# Substitutions in a minibinder against a bacterial SirA family protein

How can a small helical protein cover a greasy patch while accommodating the charges around it? The site on this bacterial SirA family protein poses that problem: proline, leucine, methionine and isoleucine side chains lie close to both acidic and basic residues.

Target sequence: MSKPKIIGPEQSWGARLERKWRSIPVARASAPRKVIDARGTFCPGPLMELIAAMKIAEVGDEIEVLSSDRGSASDIPEWIRKVGHELMSTSEQEGVWHVVVRKAK

Starting binder, 84 residues: SSEFDEEEFRRLLRRLLEEGSRRALARVAMYIIRFYGTEEGPRVMRIFRRFREEYPERYRRVKRRLRPNWLDVLEFLEELAEEQ

Predicted structure:
């Protein structure tokens, strides 16, 4: 009947991204910020989901990663810097790190 | 900032074959994704590809033992490696 699905990162991770947290509209009429809810995952989950989202995002898209993993507060910014994307903000609220990045290339 | 350490990466890969555990895979994964898209990325991916080719039966055994969501992680890494 059904054969084992070969689920590529884009198919598996990208579809989950659409069903996760909706972006909160900003005051400006701009494209909605995409939100990756990676709470409850452990290393390397949050950065992996960000990378998967970056692969299908357009230049200029903003992506917010929600993580309960403290390591994300350093690993994501470091990766963003090394690749050449933009780090928009990093904050922590009630044990949840909010890292907002923007695809630059 | 951590620079790429080829000897450390090879040790992590060998440990993955020895243990076949989610912890060992997480360490390999973090090392690979940390360099994805960077100048060092192509070298990291080449080492990973050659490692799989050098130990194909042991590598397949690891994959068969992984739980589905960790198998997804490993397959994601494979896709990244084929891209670079």
């Amino acid at each position: 009947m059904s054969k084992p699905k070969i689920i590529g990162p884009e198919q598996s991770w990208g579809a989950r991204l659409e069903r996760k947290w909706r972006s909160i509209p900003v005051a400006r009429a701009s494209a909605p910020r995409k939100v990756i809810d990676a709470r409850g995952t452990f290393c390397p989950g949050p950065l992996m989901e960000l990378i998967a989202a970056m692969k299908i995002a357009e230049v200029g898209d903003e992506i917010e990663v929600l993580s309960s993993d403290r390591g994300s507060a350093s690993d994501i910014p470091e990766w963003i810097r090394k690749v050449g994307h933009e780090l928009m903000s990093t904050s922590e609220q009630e044990g949840v790190w909010h890292v907002v990045v923007r695809k630059a290339k | 900032s951590s620079e790429f350490d080829e000897e450390e990466f090879r040790r992590l890969l060998r440990r993955l074959l020895e243990e076949g555990s989610r912890r060992a895979l997480a360490r390999v994964a973090m090392y690979i994704i940390r360099f994805y898209g960077t100048e060092e990325g192509p070298r990291v991916m080449r080492i990973f590809r050659r490692f799989r080719e050098e130990y194909p039966e042991r590598y397949r055994r690891v994959k068969r033992r992984l739980r589905p969501n960790w198998l997804d992680v490993l397959e994601f890494l494979e896709e990244l490696a084929e891209e670079q």

At the outset, binder helix 2 lies against target C43, P44, L47, M48 and I51, while helix 5 meets M48, A52 and K55. The loop after helix 2 reaches target W79 and K82.

All structures are computed, and binding effects are judged by a model's score rather than measured. Each candidate is compared with its parent, the best design so far.

## 1. I33L and N69E

With I33L in helix 2 and N69E in helix 5, the candidate is a better predicted binder. Leucine keeps the isoleucine's contacts with target P44, L47, M48 and I51, and its backbone gains a hydrogen bond to target W79. Binder M30 also reaches target L47. Position 69 has no steady contact before or after. Moving the side-chain branch away from the backbone may help the helix settle, though neither substitution is tested alone. Both pass into the new parent.

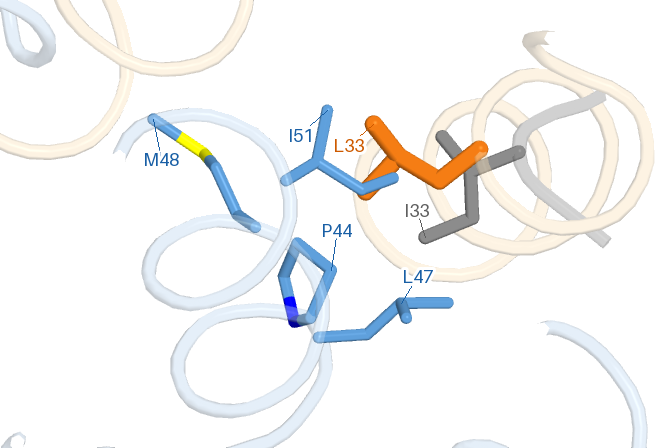
Binder I33L beside target P44, L47, M48 and I51, with the old side chain gray, the new one orange and target residues blue. Only one of the repeated predictions is pictured each time, with dashes for its possible hydrogen bonds; the description keeps to bonds found in a majority of the models.

## 2. S1E and L80Y

Pairing S1E at the N terminus with L80Y in helix 5 makes predicted binding much weaker. Position 1 stays clear of the target. The leucine had rested against target K55, but tyrosine finds no lasting partner, and binder F76 loses target I51. The larger ring may disturb helix 5, although binder V73 gains target P44. The parent stays.

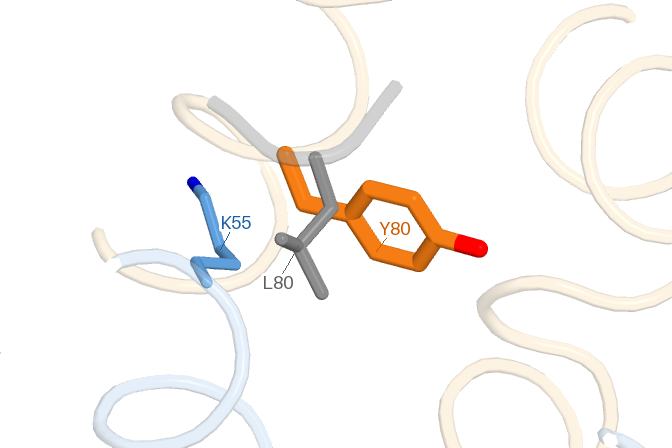
Binder L80Y with target K55.

## 3. D72Q and E79D

D72Q and E79D, both in helix 5, leave the score about level. Neither original acid has a steady target contact. The glutamine only grazes target I6 and I7, and the new aspartate engages nothing, consistent with peripheral positions. Neither is retained.

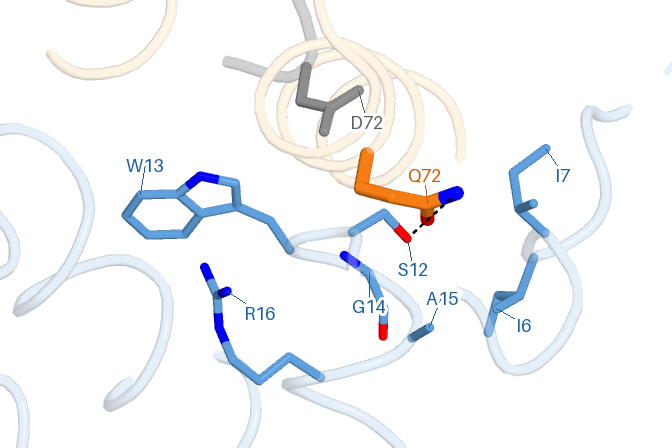
Binder D72Q with target I6, I7 and the stretch from S12 to R16.

## 4. Y36L and E83G

The predicted effect of Y36L, in the loop after helix 2, and E83G, in helix 5, is strongly negative. In the parent, Y36 lies against target I51 and hydrogen-bonds through its backbone to W79, while E83 forms a salt bridge with target K55. The candidate cannot be placed reliably, so its contacts are unknown. Losing an aromatic ring and a charge pair together may be too much. The pair is dropped.

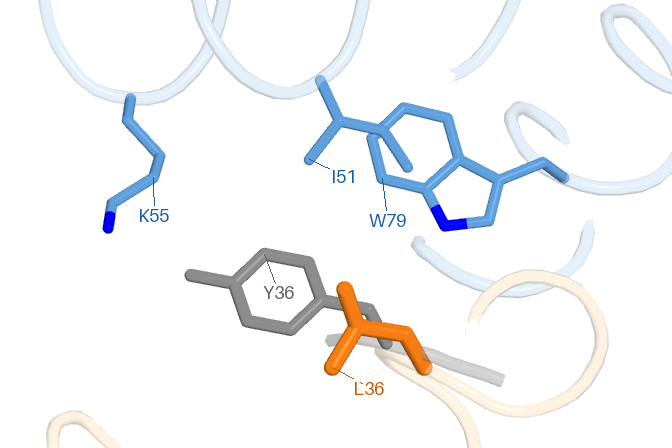
Binder Y36L with target I51, K55 and W79.

## 5. D72P and L80F

Two helix 5 substitutions, D72P and L80F, give a far poorer predicted binder. Proline merely brushes target L17. Phenylalanine keeps the leucine's contact with target K55 and adds I51, but binder F76 loses I51, as it did with L80Y. A ring at 80 may crowd F76, and proline may strain the helix. The parent is unchanged.

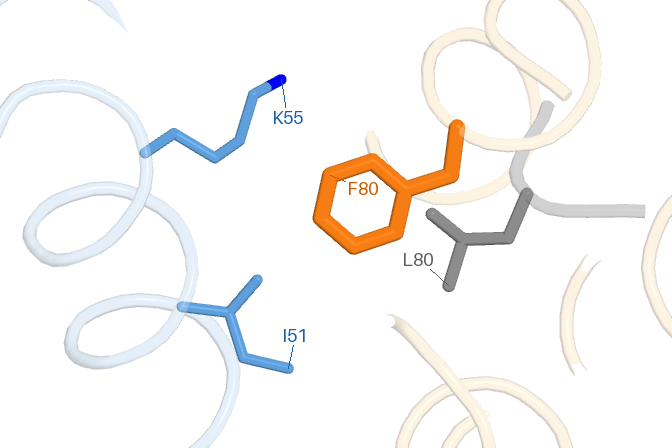
Binder L80F with target I51 and K55.

## 6. A26I and F76T

A26I in helix 2 with F76T in helix 5 is inferior by the score. Alanine sat against target C43, whereas isoleucine only skims C43 and P44. Phenylalanine spanned target M48, I51 and A52, while the small, polar threonine reaches M48 alone. Binder M30 also loses target L47. Thinner nonpolar coverage is a likely cause, and both are discarded.

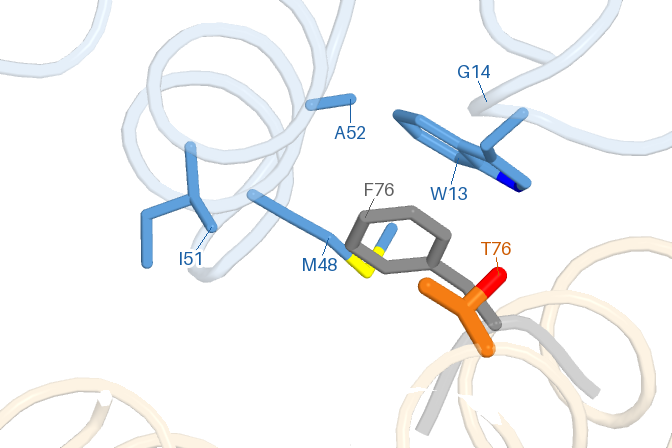
Binder F76T with target W13, G14, M48, I51 and A52.

## 7. R34Q and E83Q

Predicted binding is essentially unchanged by R34Q in helix 2 and E83Q in helix 5. The arginine only loosely approached target L47, D75, W79 and K82. Glutamine rests against E78 and hydrogen-bonds to K82 and the D75 backbone. At binder position 83, the salt bridge to target K55 becomes a hydrogen bond. Binder Y36 gains target K55, while S2 loses its bond to K82. Gains and losses may cancel, and the parent stands.

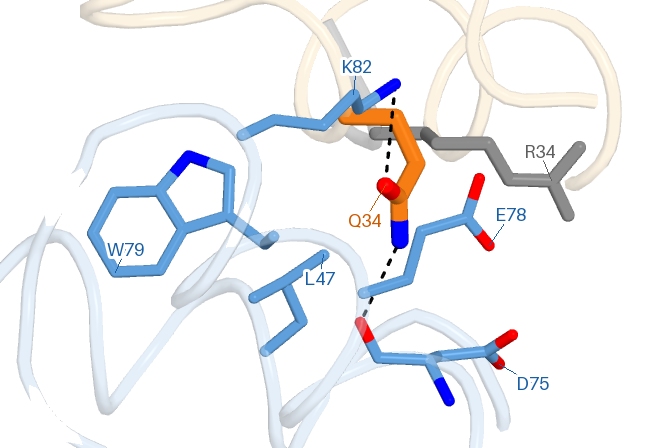
Binder R34Q with target L47, D75, E78, W79 and K82.

## 8. S1L and M30L

The candidate carrying terminal S1L and helix 2 M30L is a poorer predicted binder. L1 scarcely meets target E78 and K82. Methionine stretched across target C43, P44, L47 and D75, but leucine keeps only the first two. Its shorter reach plausibly costs more than a new salt bridge from binder R34 to target D75 returns. Neither substitution is kept.

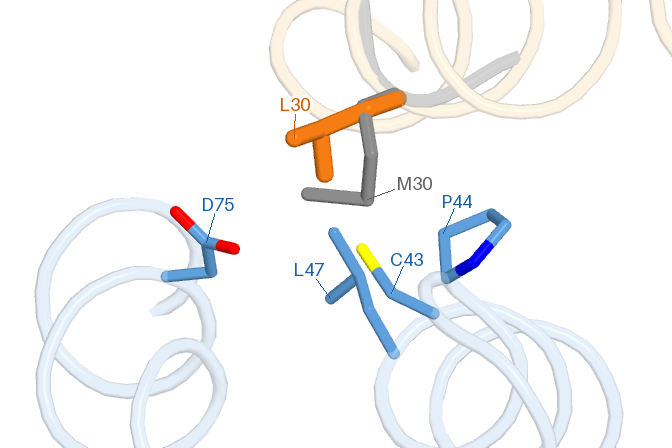
Binder M30L with target C43, P44, L47 and D75.

## 9. M30Y and T38W

M30Y in helix 2 and T38W in the following loop weaken predicted binding. Tyrosine hydrogen-bonds to target D75 but, like leucine, misses L47. Tryptophan adds target V83 to the threonine's contact with K82. Elsewhere, binder S2 and L33 lose their backbone hydrogen bonds, and binder W70 leaves target P44. The bulky rings may shift the binder out of register, and they are not carried forward.

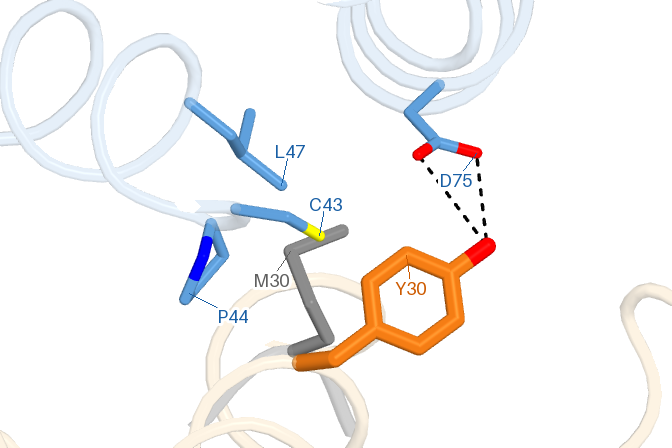
Binder M30Y with target C43, P44, L47 and D75.

## 10. R34E and F76Y

R34E in helix 2 plus F76Y in helix 5 is far inferior by the score. The glutamate sits against target D75, bringing like charges together. Tyrosine keeps target M48 and reaches W13 but gives up I51 and A52, perhaps because its hydroxyl suits that nonpolar surface poorly. Either could account for the decline, so the parent remains.

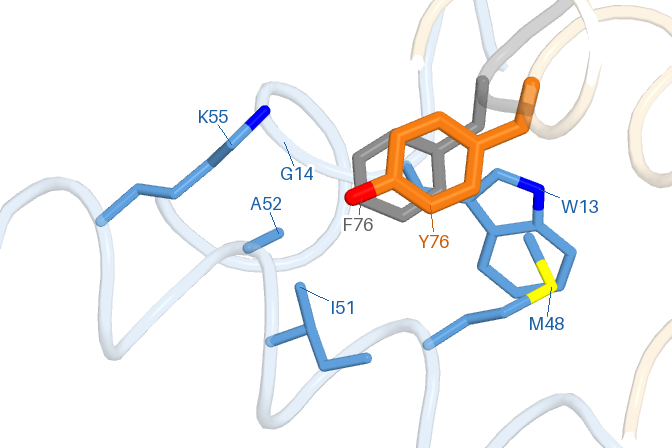
Binder F76Y with target W13, G14, M48, I51, A52 and K55.

## 11. F76L and E79K

With F76L and E79K in helix 5, predicted binding is much weaker. Leucine holds target M48 but not I51 or A52, suggesting that hydrophobicity cannot replace the ring's reach. Binder position 79 has no steady contact with either charge, so contacts do not explain any part it plays. Both are set aside.

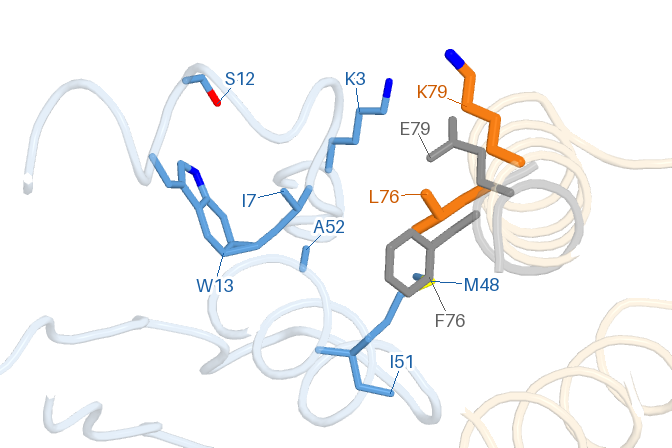
Binder F76L and E79K with nearby target residues, including W13, M48, I51 and A52.

## 12. R34M and W70E

The predicted effect of R34M in helix 2 and W70E in helix 5 is positive. Where arginine made glancing contacts, methionine settles against target L47, D75, E78 and W79. Its flexible, uncharged chain seems suited to nonpolar surface bordered by acids.

Binder position 70 moves from target P44 to F42, and binder R22, A26 and E69 also gain F42, while L33 lets go of P44. Removing the bulky tryptophan may let the binder close around this target loop. The credit cannot be divided, and this candidate becomes the parent.

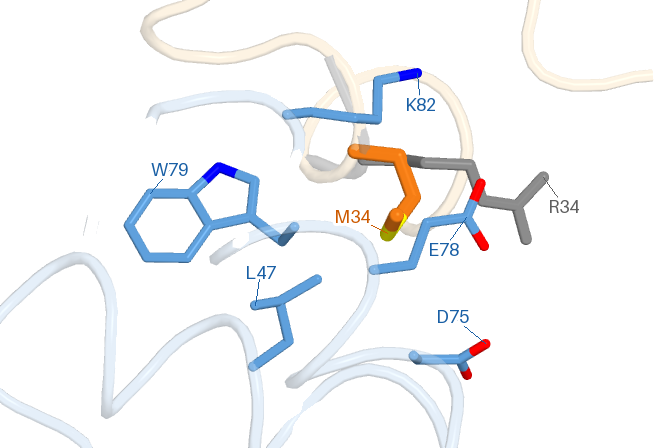
Binder R34M with target L47, D75, E78, W79 and K82.

## 13. L25F and A26Q

The helix 2 neighbors L25F and A26Q make no appreciable difference to predicted binding. Phenylalanine firms up a faint contact with target F42. Glutamine keeps F42 and hydrogen-bonds to the target C43 backbone. Other contacts are exchanged: binder L33 regains target P44, but M30 loses C43 and M34 trades L47 for K82. These shifts may offset one another, and the parent is retained.

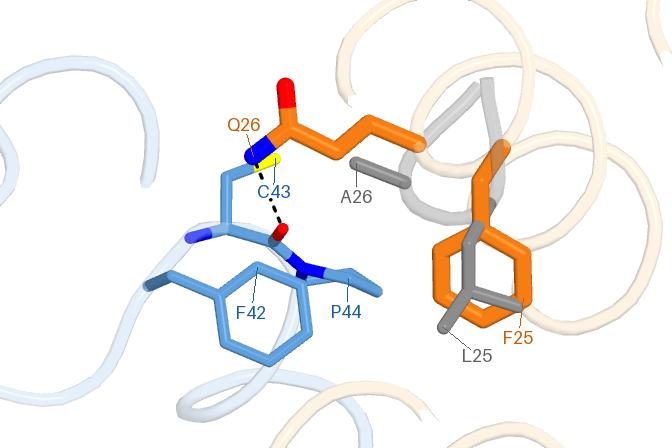
Binder L25F and A26Q with target F42, C43 and P44.

## 14. F76L and L80F

Combining F76L and L80F in helix 5 yields a poorer predicted binder. L76 again reaches only target M48. Whereas L80 just grazed target K55 in this parent, F80 covers I51. Binder L77 gains target M48, but M34 slips from L47 to K82. A ring one turn along apparently does not stand in for F76, and the swap is not adopted.

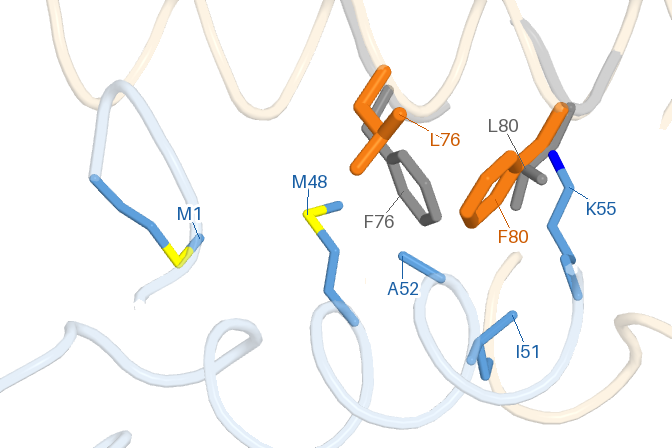
Binder F76L and L80F with target M1, M48, I51, A52 and K55.

## 15. S2D and M34Y

Predicted binding is weaker with S2D near the N terminus and M34Y in helix 2. Aspartate loses the serine's backbone hydrogen bond to target K82. Tyrosine touches target E78 and K82, abandoning L47, D75 and W79, so the rigid ring may not fit where methionine does. The parent stays.

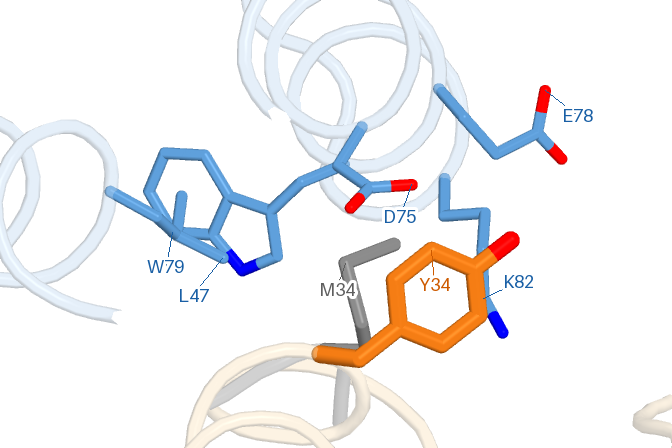
Binder M34Y with target L47, D75, E78, W79 and K82.

## 16. A26N and M34R

A26N and M34R, both in helix 2, are together inferior by the score. Asparagine keeps target C43 but exchanges F42 for P44. The restored arginine forms a salt bridge with target D75 while giving up L47, E78 and W79. As in candidate 8, this charge pair appears not to make up for lost packing. Neither is kept.

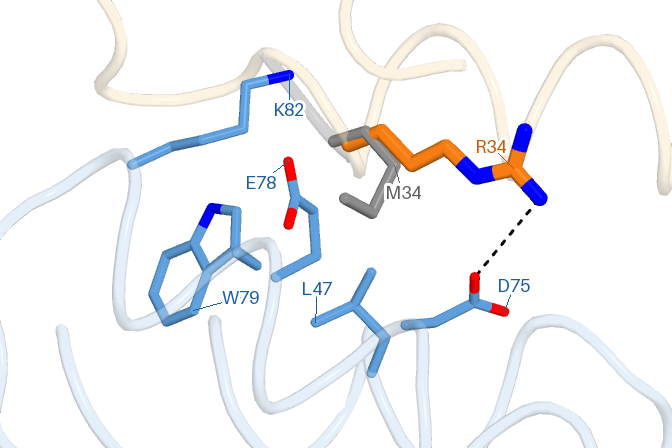
Binder M34R with target L47, D75, E78, W79 and K82.

## 17. A29V and E70Y

A29V in helix 2 with E70Y in helix 5 has a strongly negative predicted effect. Each position keeps its partner, target P44 and F42 respectively. Nearby, however, binder A26 and M30 lose target C43, and M34 loses L47. Added bulk may lift helix 2, though the contacts explain the size of the decline only in part. The parent is unchanged.

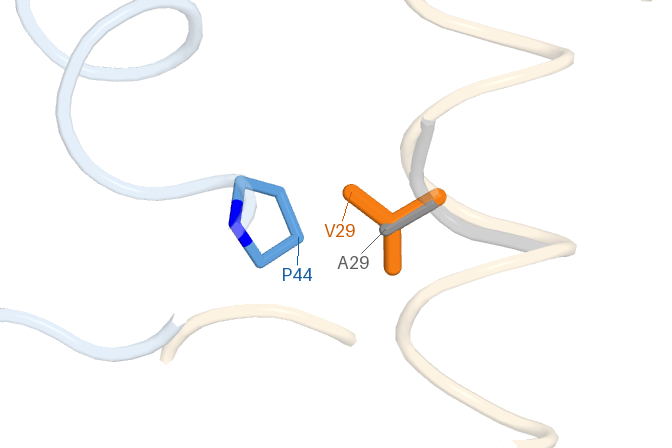
Binder A29V with target P44.

## 18. M34H and E83M

The candidate with M34H in helix 2 and E83M in helix 5 is a poorer predicted binder. Histidine retains target D75 and E78 but not L47 or W79. M83 lies against target K55 without the glutamate's salt bridge, and binder F35 loses target K82. Both nonpolar packing and charge pairing seem to suffer, and the pair is dropped.

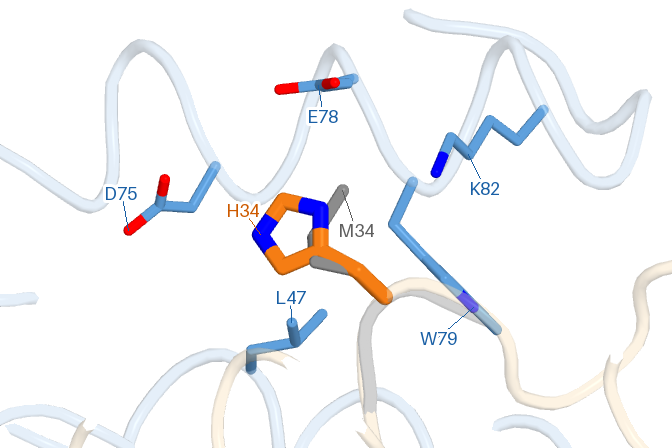
Binder M34H, with the old binder laid onto the new pose, beside target L47, D75, E78, W79 and K82.

## The resulting design

The best design is candidate 12, carrying I33L, R34M, N69E and W70E. It is a far better predicted binder than the starting design, and its interface is modelled with confidence.

Final sequence: SSEFDEEEFRRLLRRLLEEGSRRALARVAMYILMFYGTEEGPRVMRIFRRFREEYPERYRRVKRRLRPEELDVLEFLEELAEEQ

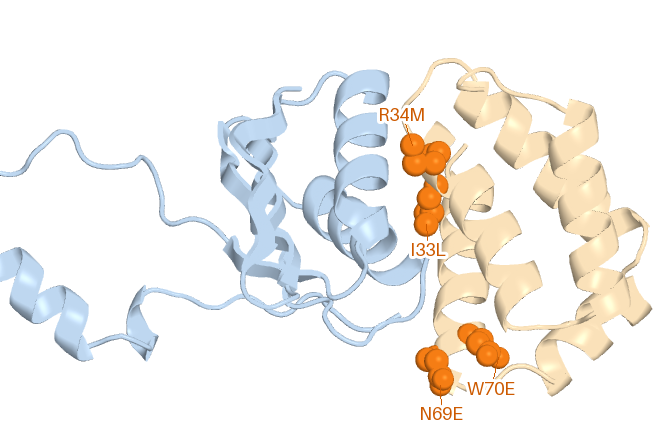
The final complex, with the target pale blue, the binder pale orange and side chains that differ from the start shown as orange spheres.

## What this target wants from a binder

Substitutions came in pairs, so preferences at single positions remain inferences. The predictions favor a nonpolar center on binder helix 2: leucine at 33 over target L47, M48 and I51, with flexible methionines at 30 and 34 reaching L47 and D75. On helix 5 they favor phenylalanine at 76 across target M48, I51 and A52, since every candidate replacing it is a poorer predicted binder.

Around target F42 and P44, the favored arrangement has binder R22, E69, E70 and V73 together with small alanines at 26 and 29, although glutamine at 26 is tolerated alongside F25. At the rim, it keeps binder Y36 against target I51 and W79, and a polar partner for target K55 at 83, either glutamate or, alongside Q34, glutamine.

The predictions disfavor rings at binder positions 30, 34 and 80, an acid at 34 beside target D75, proline at 72, and added bulk at 29 and 70 together. Above all, they favor keeping close nonpolar packing over trading it for an extra hydrogen bond or salt bridge.